Nanobody design against an HTH domain-containing protein from Haloferax sulfurifontis

The surface that this nanobody covers on the HTH domain-containing protein of Haloferax sulfurifontis has two parts: a pair of helices with the loop that joins them, and a stretch of strands and loops near the C-terminal end of the sequence shown. All structures and binding effects described here are computed, and none has been measured.

Target sequence, possibly a single domain of the protein: MSDGQGHNDYSNTTSTTRSNRSYEDDEFLTAVEMYAPASTREVADEVGCTFRTARTRLERLEAAERIRRKDFDQLTVWLATE

Starting nanobody (VHH): QVQLQESGGGLVQAGGSLRLSCAASGSISSIKVMGWYRQAPGKEREFVAGITNRGVASYADSVKGRFTISRDNDTVYLQMNSLKPEDTAVYYCAAYAQRGGDNGDVETYWGQGTQVTVSS

Computed backbone of the complex, before any changes:
Amino acid sequence: MSDGQGHNDYSNTTSTTRSNRSYEDDEFLTAVEMYAPASTREVADEVGCTFRTARTRLERLEAAERIRRKDFDQLTVWLATE
Amino acid sequence: QVQLQESGGGLVQAGGSLRLSCAASGSISSIKVMGWYRQAPGKEREFVAGITNRGVASYADSVKGRFTISRDNDTVYLQMNSLKPEDTAVYYCAAYAQRGGDNGDVETYWGQGTQVTVSS
Repeated sequence: MSDGQGHNDYSNTTSTTRSNRSYEDDEFLTAVEMYAPASTREVADEVGCTFRTARTRLERLEAAERIRRKDFDQLTVWLATE
Repeated sequence: QVQLQESGGGLVQAGGSLRLSCAASGSISSIKVMGWYRQAPGKEREFVAGITNRGVASYADSVKGRFTISRDNDTVYLQMNSLKPEDTAVYYCAAYAQRGGDNGDVETYWGQGTQVTVSS
């Protein structure tokens, strides 16, 4: 019994729906700047994605040198590079 | 330019309590994260607890339920209850902070450490 919710059957509204869509880099960058610093959970909640999605996208942005992280063992925070 | 001054260390019997304090001073625009690390002789420094400017706290597994980190402006505290001999270490305050000025870099600053000794 799986709850596979990878489909938004009829949320064909005029407003943007995030279910089953690609997230843009700016959404993550904005969340990081909003919290300054942001935990991964805070970013996920702000963007409306899973923790794993947020972590993956933040790591990509770090690799692209758009953000940086600071690890305190069990606490990771993210900041814009400037 | 940023200085951290720890206080509150000392000698205490097992089962006892201590409260550490660390005050940040100098040219500081913002302090993003403050926290505590410790190092016992012959061991690597290890994370104890950290807290963000919004109060999001995290703890090492070895201290959960016994230690509480809190923060009031530029001062961080560590309430240490139910102390054990294994908690004996030098405790270092750390701050991830932006120096004063419009575009100061965010860097990690360290205190000089305060000794905590827990006797059996």

Numbering runs sequentially along each chain and follows no antibody scheme. Substitutions are always in the binder, and each design is compared with the baseline, the best design up to that point.

The first design is R54D/Y96Q, in CDR2 and CDR3. The starting nanobody cannot be placed reliably on the target, so neither old residue has known partners. The result is a predicted loss. The variant's placement is also uncertain, which leaves no contacts to explain the result, and the start remains the baseline.

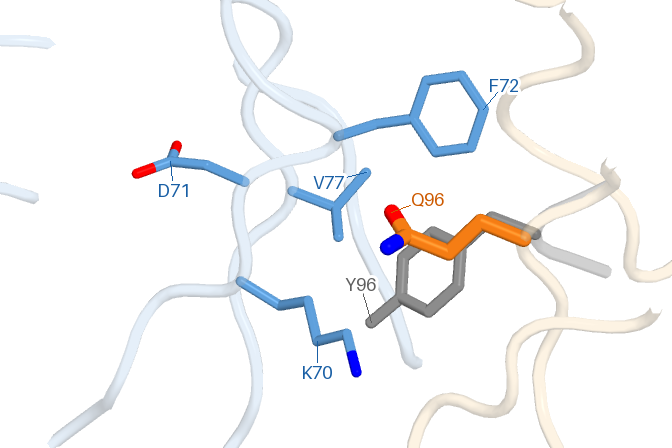
Y96Q near target K70, D71, F72 and V77, with the old binder laid onto the new pose, the old side chain gray, the new one orange and target residues blue. In every panel, a dashed line is a polar contact in that particular model; some don't hold up in repeat predictions, and the text doesn't count them.

K32L/D102S removes a positive charge from CDR1 and a negative one from CDR3, again at positions with no defined contacts. This brings a predicted gain and becomes the baseline. The binder now has a defined pose, with L32 against target P37 and L79, while S102 makes no lasting contact. Leucine plausibly suits this nonpolar patch better than lysine does, although the two substitutions are not tested apart.

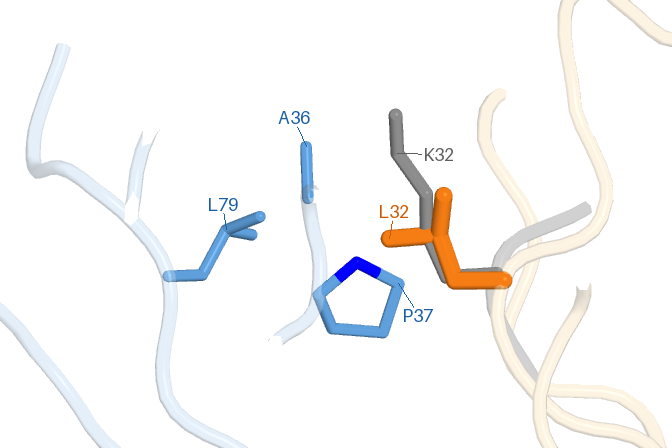
K32L with target A36, P37 and L79.

S30R/N103L changes a CDR1 residue and a CDR3 residue, neither in regular contact with the target. A gain is predicted, and both substitutions are kept. R30 grazes target A36, while L103 lies against A80 and E82 and hydrogen bonds through its backbone to R68. Binder F47 loses its contact with target Q74. The new foothold for CDR3 may be what helps, but a contribution from R30 cannot be excluded.

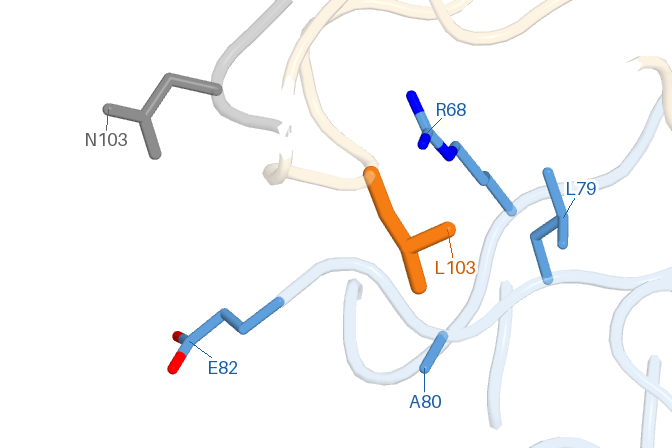
N103L with target R68, L79, A80 and E82, the old binder laid onto the new pose.

L32V/R54A shortens two side chains. L32 rests on target P37 and L79; R54 lies against target Y35, hydrogen bonds to the backbone of Y35 and P37, and forms a salt bridge with E42. The design shows a predicted loss and is dropped. V32 reaches P37 but not L79, and A54 has no stable partner. The pose shifts, trading contacts with target V77 and L79 for others at F72 and L75. The shorter side chains probably hold the surface less well, though their shares of the loss are unknown.

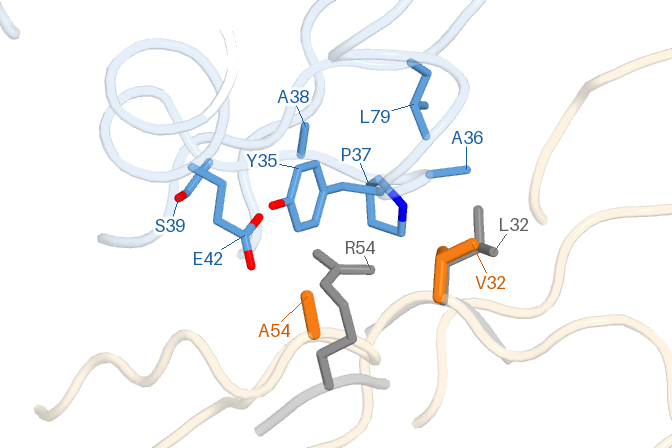
L32V/R54A with target Y35, A36, P37, A38, S39, E42 and L79.

L103Y/D105N acts on CDR3, where L103 contacts target R68, A80 and E82 and D105 has no consistent partner. The baseline stays, as the pair gives a predicted loss. Neither new residue holds on to the target. The bulkier tyrosine may not fit where leucine sits, but the removal of the charge at 105 could also matter.

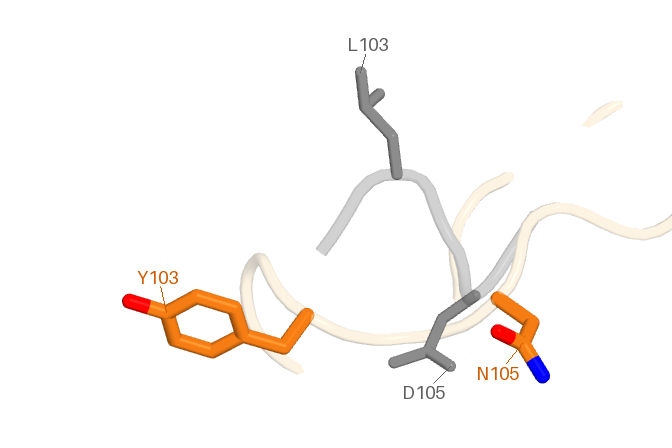
L103Y/D105N, the old binder laid onto the new pose, with no target residue near enough to draw.

V106T replaces a CDR3 valine that only brushes target R68. This single substitution yields a predicted gain and is carried forward. T106 hydrogen bonds to R68, as does binder Y96, and binder L103 moves from target A80 and E82 onto L79. Threonine keeps the branched shape of valine while adding a hydroxyl, which probably makes it a better neighbor for arginine.

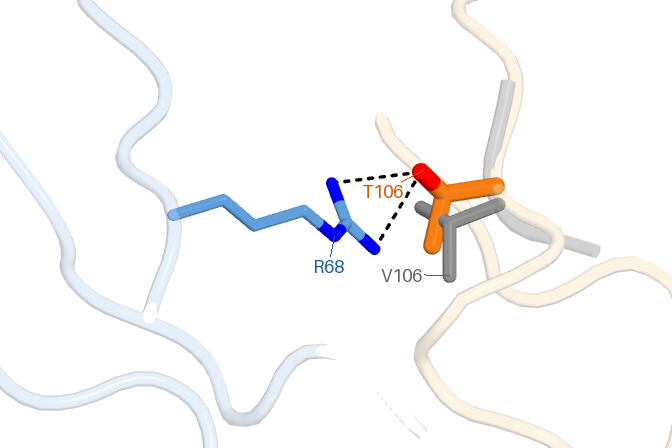
V106T with target R68.

V56D/L103R puts charges at two nonpolar positions. V56 in CDR2 sits against target E42, and L103 lies on target L79 with its backbone bonded to R68. The predicted loss is large, and the design is discarded. No reliable pose remains from which to read contacts. Repulsion is a reasonable guess, since aspartate would approach E42 and arginine would approach R68.

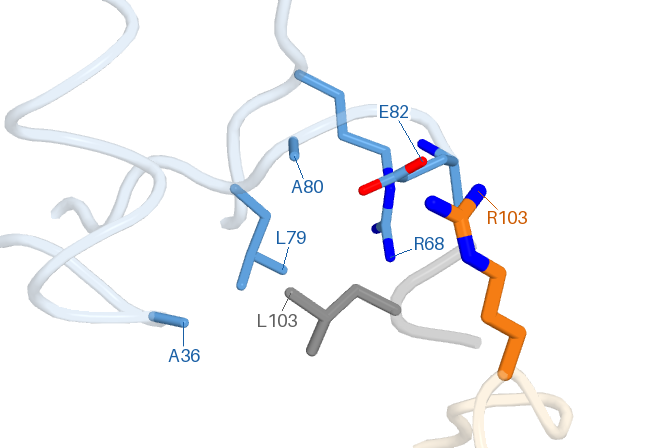
L103R with target A36, R68, L79, A80 and E82, the variant laid onto the baseline pose.

V56S changes only the valine beside target E42. It gives a large predicted loss, so valine stays. S56 still touches E42 and adds a hydrogen bond to target S39. However, binder R54 loses its salt bridge with E42 and its bond to the P37 backbone, and binder T106 loses its bond to target R68. On this baseline, the new bond seems not to make up for those given up.

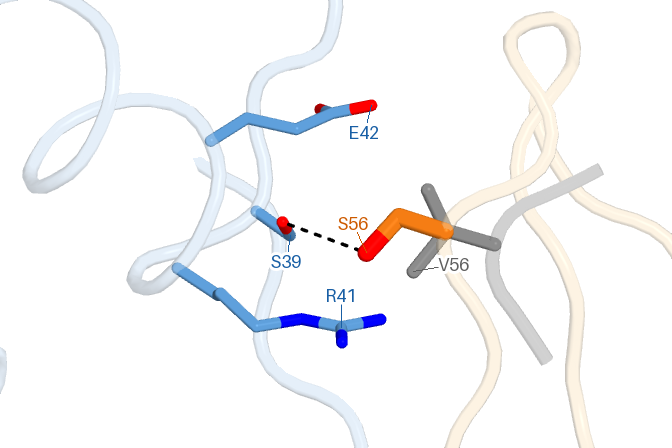
V56S with target S39, R41 and E42.

Y96L/G104D returns to CDR3. Y96 hydrogen bonds to target R68 and lies against K70, F72 and L79, whereas G104 only skims target R68, T81 and E82. The pair earns a predicted gain and joins the baseline. L96 lightly touches K70, D71 and F72, and D104 forms a salt bridge with R68, which loses its hydrogen bonds to binder L103 and T106. Farther away, binder Y37 meets F72, and binder S58 and the Y59 backbone bond to target Q74. Both the charge pairing and a closer fit around the smaller leucine may contribute.

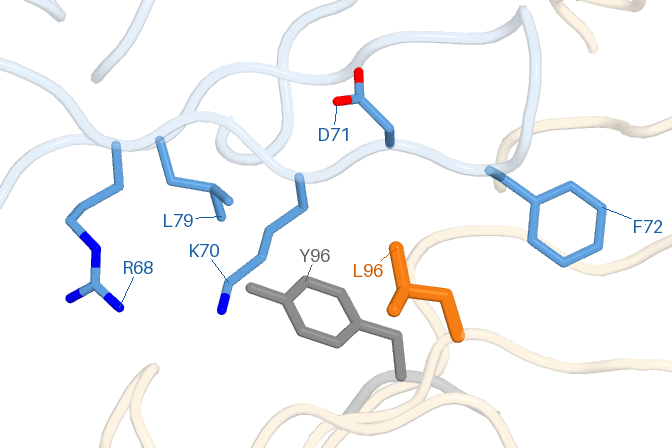
Y96L with target R68, K70, D71, F72 and L79.

V56S is next made on this baseline, where the valine contacts target S39 and E42. The outcome is a predicted gain, and serine is kept. As before, S56 bonds to S39 and touches E42, and binder R54 gives up its E42 salt bridge and P37 bond. This time binder T52 gains a hydrogen bond to E42, R54 finds the backbone of target M34, and T106 has no bond to R68 to lose. These differences probably explain why the same substitution has opposite effects in the two backgrounds.

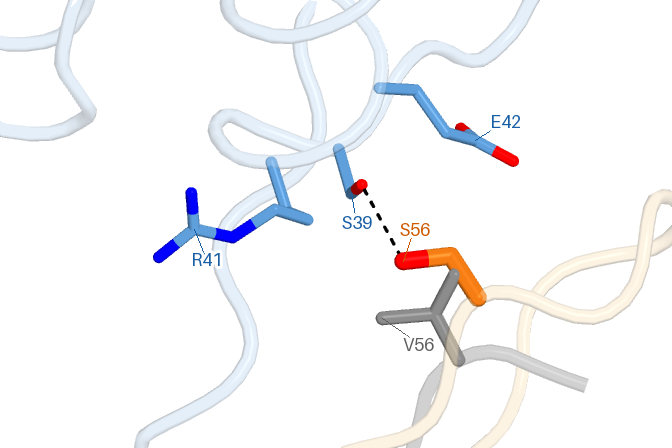
V56S with target S39, R41 and E42.

S29F/Q98I puts hydrophobic residues at CDR1 and CDR3 positions that have no persistent target contact. Predicted binding is essentially unchanged, and the pair is not adopted. F29 finds no partner, and I98 just reaches target L79. New hydrogen bonds from binder R30 to the target A36 backbone and from binder T106 to target K70 bring no evident benefit.

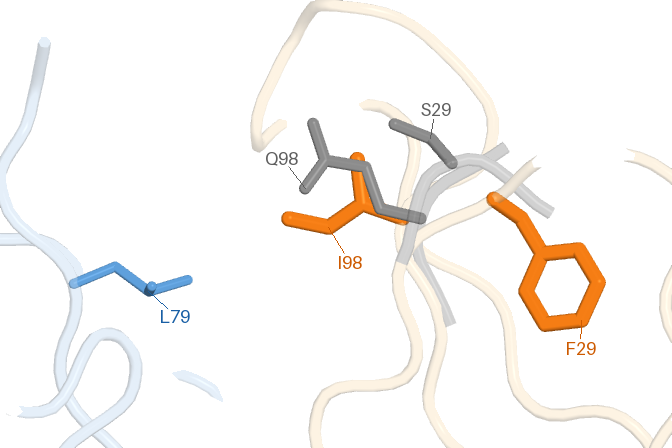
S29F/Q98I with target L79.

S29F/S58V combines the same change at the unengaged S29 with one in CDR2, where S58 hydrogen bonds to target Q74 and rests against L75. The prediction is level with the baseline, which stands. F29 again stays free, and V58 lies against Q74 and L75. The bonds to Q74 from position 58 and the Y59 backbone disappear, while binder V33 and T52 gain contact with L75. Added packing may offset the lost polar contacts.

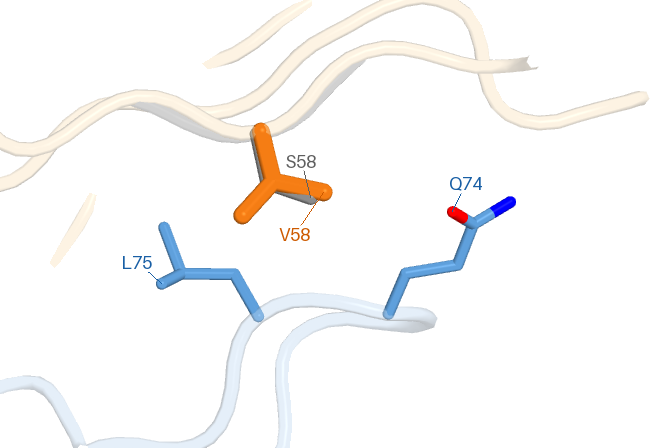
S58V with target Q74 and L75.

G35R/I51L alters G35 in CDR1 and I51 in CDR2, which make glancing contact with target F72 and L75, respectively. A large predicted loss follows, and neither substitution is kept. The binder can no longer be placed with confidence. A long, charged side chain may be hard to accommodate beside F72, though the effect of I51L is not separated from it.

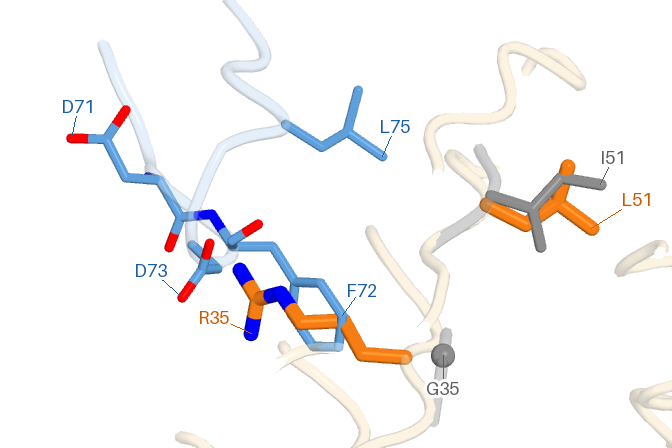
G35R/I51L with target D71, F72, D73 and L75, the variant laid onto the baseline pose.

M34V/S58T replaces the binder's M34, a CDR1 residue at the edge of target F72, and S58, which bonds to target Q74 and touches L75. The design is rejected with a large predicted loss. V34 still only grazes F72, and T58 contacts Q74 and L75, but the Q74 hydrogen bonds from positions 58 and 59 are gone. S29F/S58V loses the same bonds at no predicted cost, so the contacts do not explain this result. Residue 34 usually points into a nanobody's core, and valine might support CDR1 differently.

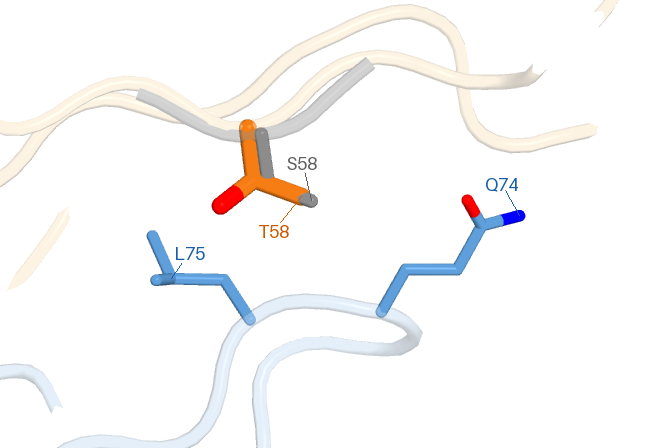
S58T with target Q74 and L75.

N53D/S56N lies within CDR2. N53 brushes target Y35, A36 and P37, and S56 bonds to target S39 while touching E42. Here the model predicts a large loss, leaving the baseline in place. N56 retains the contacts of serine, and D53 grazes only P37. The bonds from binder T52 to E42 and from R54 to the target M34 backbone vanish, although binder R30, Y37 and L96 gain contacts. The larger residue at 56, or an added negative charge on the side facing E42, may unsettle the CDR2 network.

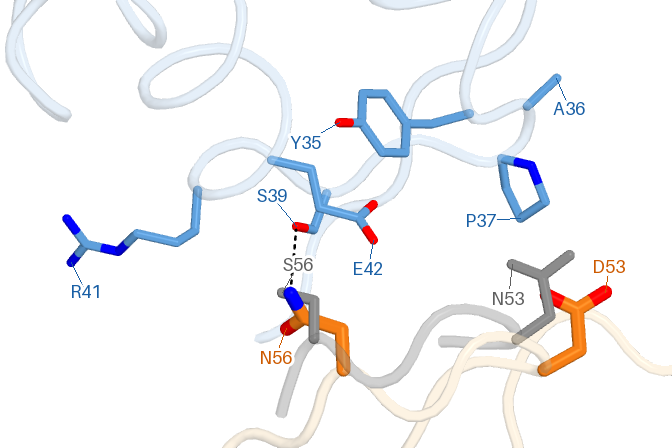
N53D/S56N with target Y35, A36, P37, S39, R41 and E42.

G35L/I51V revisits the glycine and isoleucine that lightly touch target F72 and L75. It comes out as a predicted loss and is set aside. L35 presses against F72, and V51 remains at the edge of L75. Binder Y37 loses F72, L32 loses target L79, and the S58 bond switches to the backbone of target Q74, while binder F47 and L96 gain packing on L75 and K70. Leucine may win its contact at the expense of the surrounding fit.

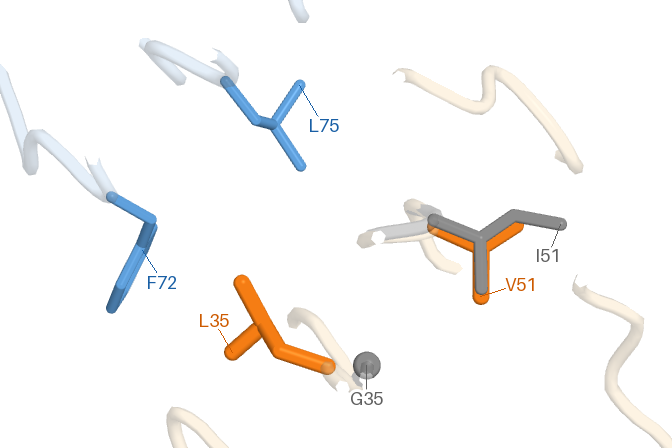
G35L/I51V with target F72 and L75.

S58V alone replaces the serine that bonds to target Q74 and lies against L75. The predicted effect is neutral, so serine remains. V58 touches both residues, the binder Y59 backbone loses its bond to Q74, and binder V33 and T52 pick up L75. This matches S29F/S58V, supporting an even trade of hydrogen bonding for packing and suggesting that F29 adds little.

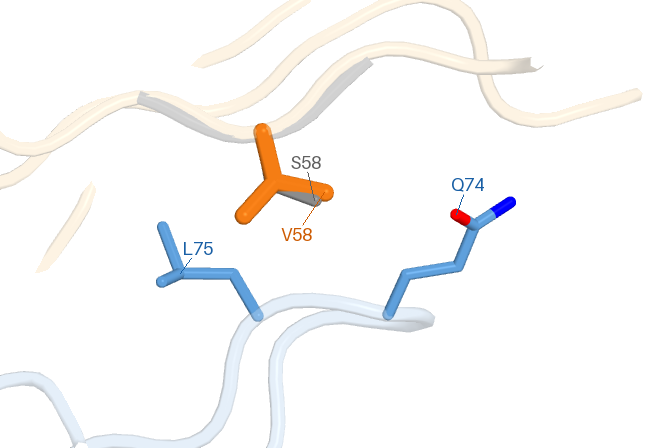
S58V with target Q74 and L75.

G35A adds a methyl group at the glycine that skims target F72. The predicted loss is large, and glycine is retained. A35 makes only marginal contact with F72. As with G35L/I51V, binder Y37 leaves F72, L32 leaves target L79, and S58 switches to the Q74 backbone; Y37 now bonds to target D73, and L96 meets K70. A side chain here seems to disturb how the binder sits around F72. Size alone does not explain it, since the leucine design loses less, perhaps because leucine supplies some packing of its own.

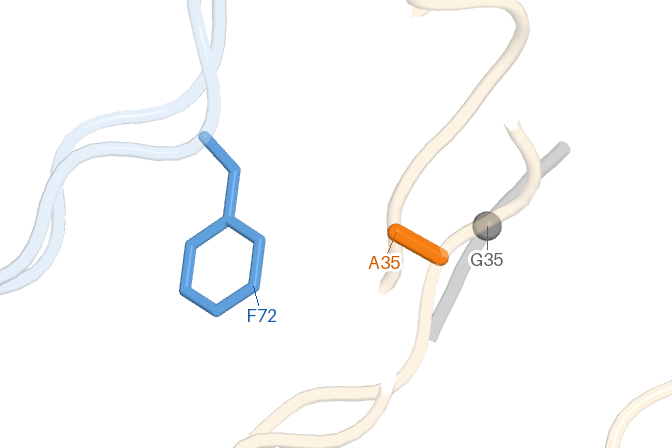
G35A with target F72.

The best design overall is S30R/K32L/V56S/Y96L/D102S/N103L/G104D/V106T. It shows a large predicted gain over the start and has a confidently modelled interface.

Final sequence: QVQLQESGGGLVQAGGSLRLSCAASGSISRILVMGWYRQAPGKEREFVAGITNRGSASYADSVKGRFTISRDNDTVYLQMNSLKPEDTAVYYCAALAQRGGSLDDTETYWGQGTQVTVSS

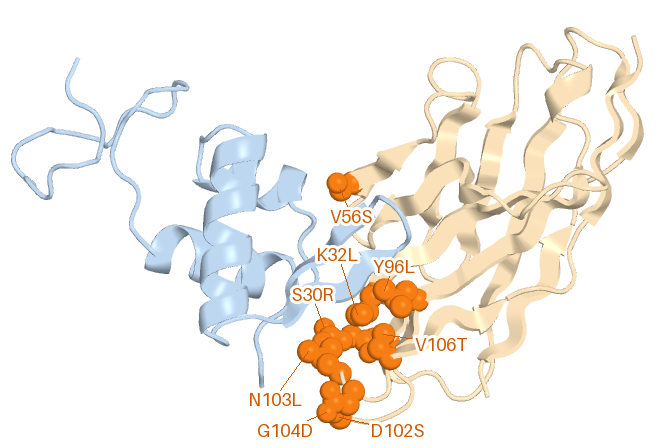
The final complex, with the target pale blue, the binder pale orange and the side chains that differ from the start as orange spheres.

Against this target, the predictions favor nonpolar packing bordered by polar contacts. Target F72 is surrounded by binder V33, Y37, F47 and A94, with glycine preferred nearby at 35. Leucine at 32 spans target P37 and L79, and leucine at 103 lies on R68 and L79 while its backbone bonds to K70. Beside these, the favored CDR3 has aspartate at 104 to pair with R68, introduced together with leucine at 96, and threonine at 106 against K70.

In CDR2, the predictions favor arginine at 54 to reach target Y35 and the M34 backbone, and small hydroxyl residues at 52 and 56 to bond with target E42 and S39. Serine at 56 helps only on the baseline that carries Y96L/G104D. Position 58, facing target Q74 and L75, accepts serine or valine.

The predictions disfavor every side chain tried at 35, even alanine. They also disfavor shortening 32 and 54 together, placing like charges near target E42 and R68, and the pairs L103Y/D105N, M34V/S58T and N53D/S56N. A new contact is best judged alongside what the rest of the interface gives up for it.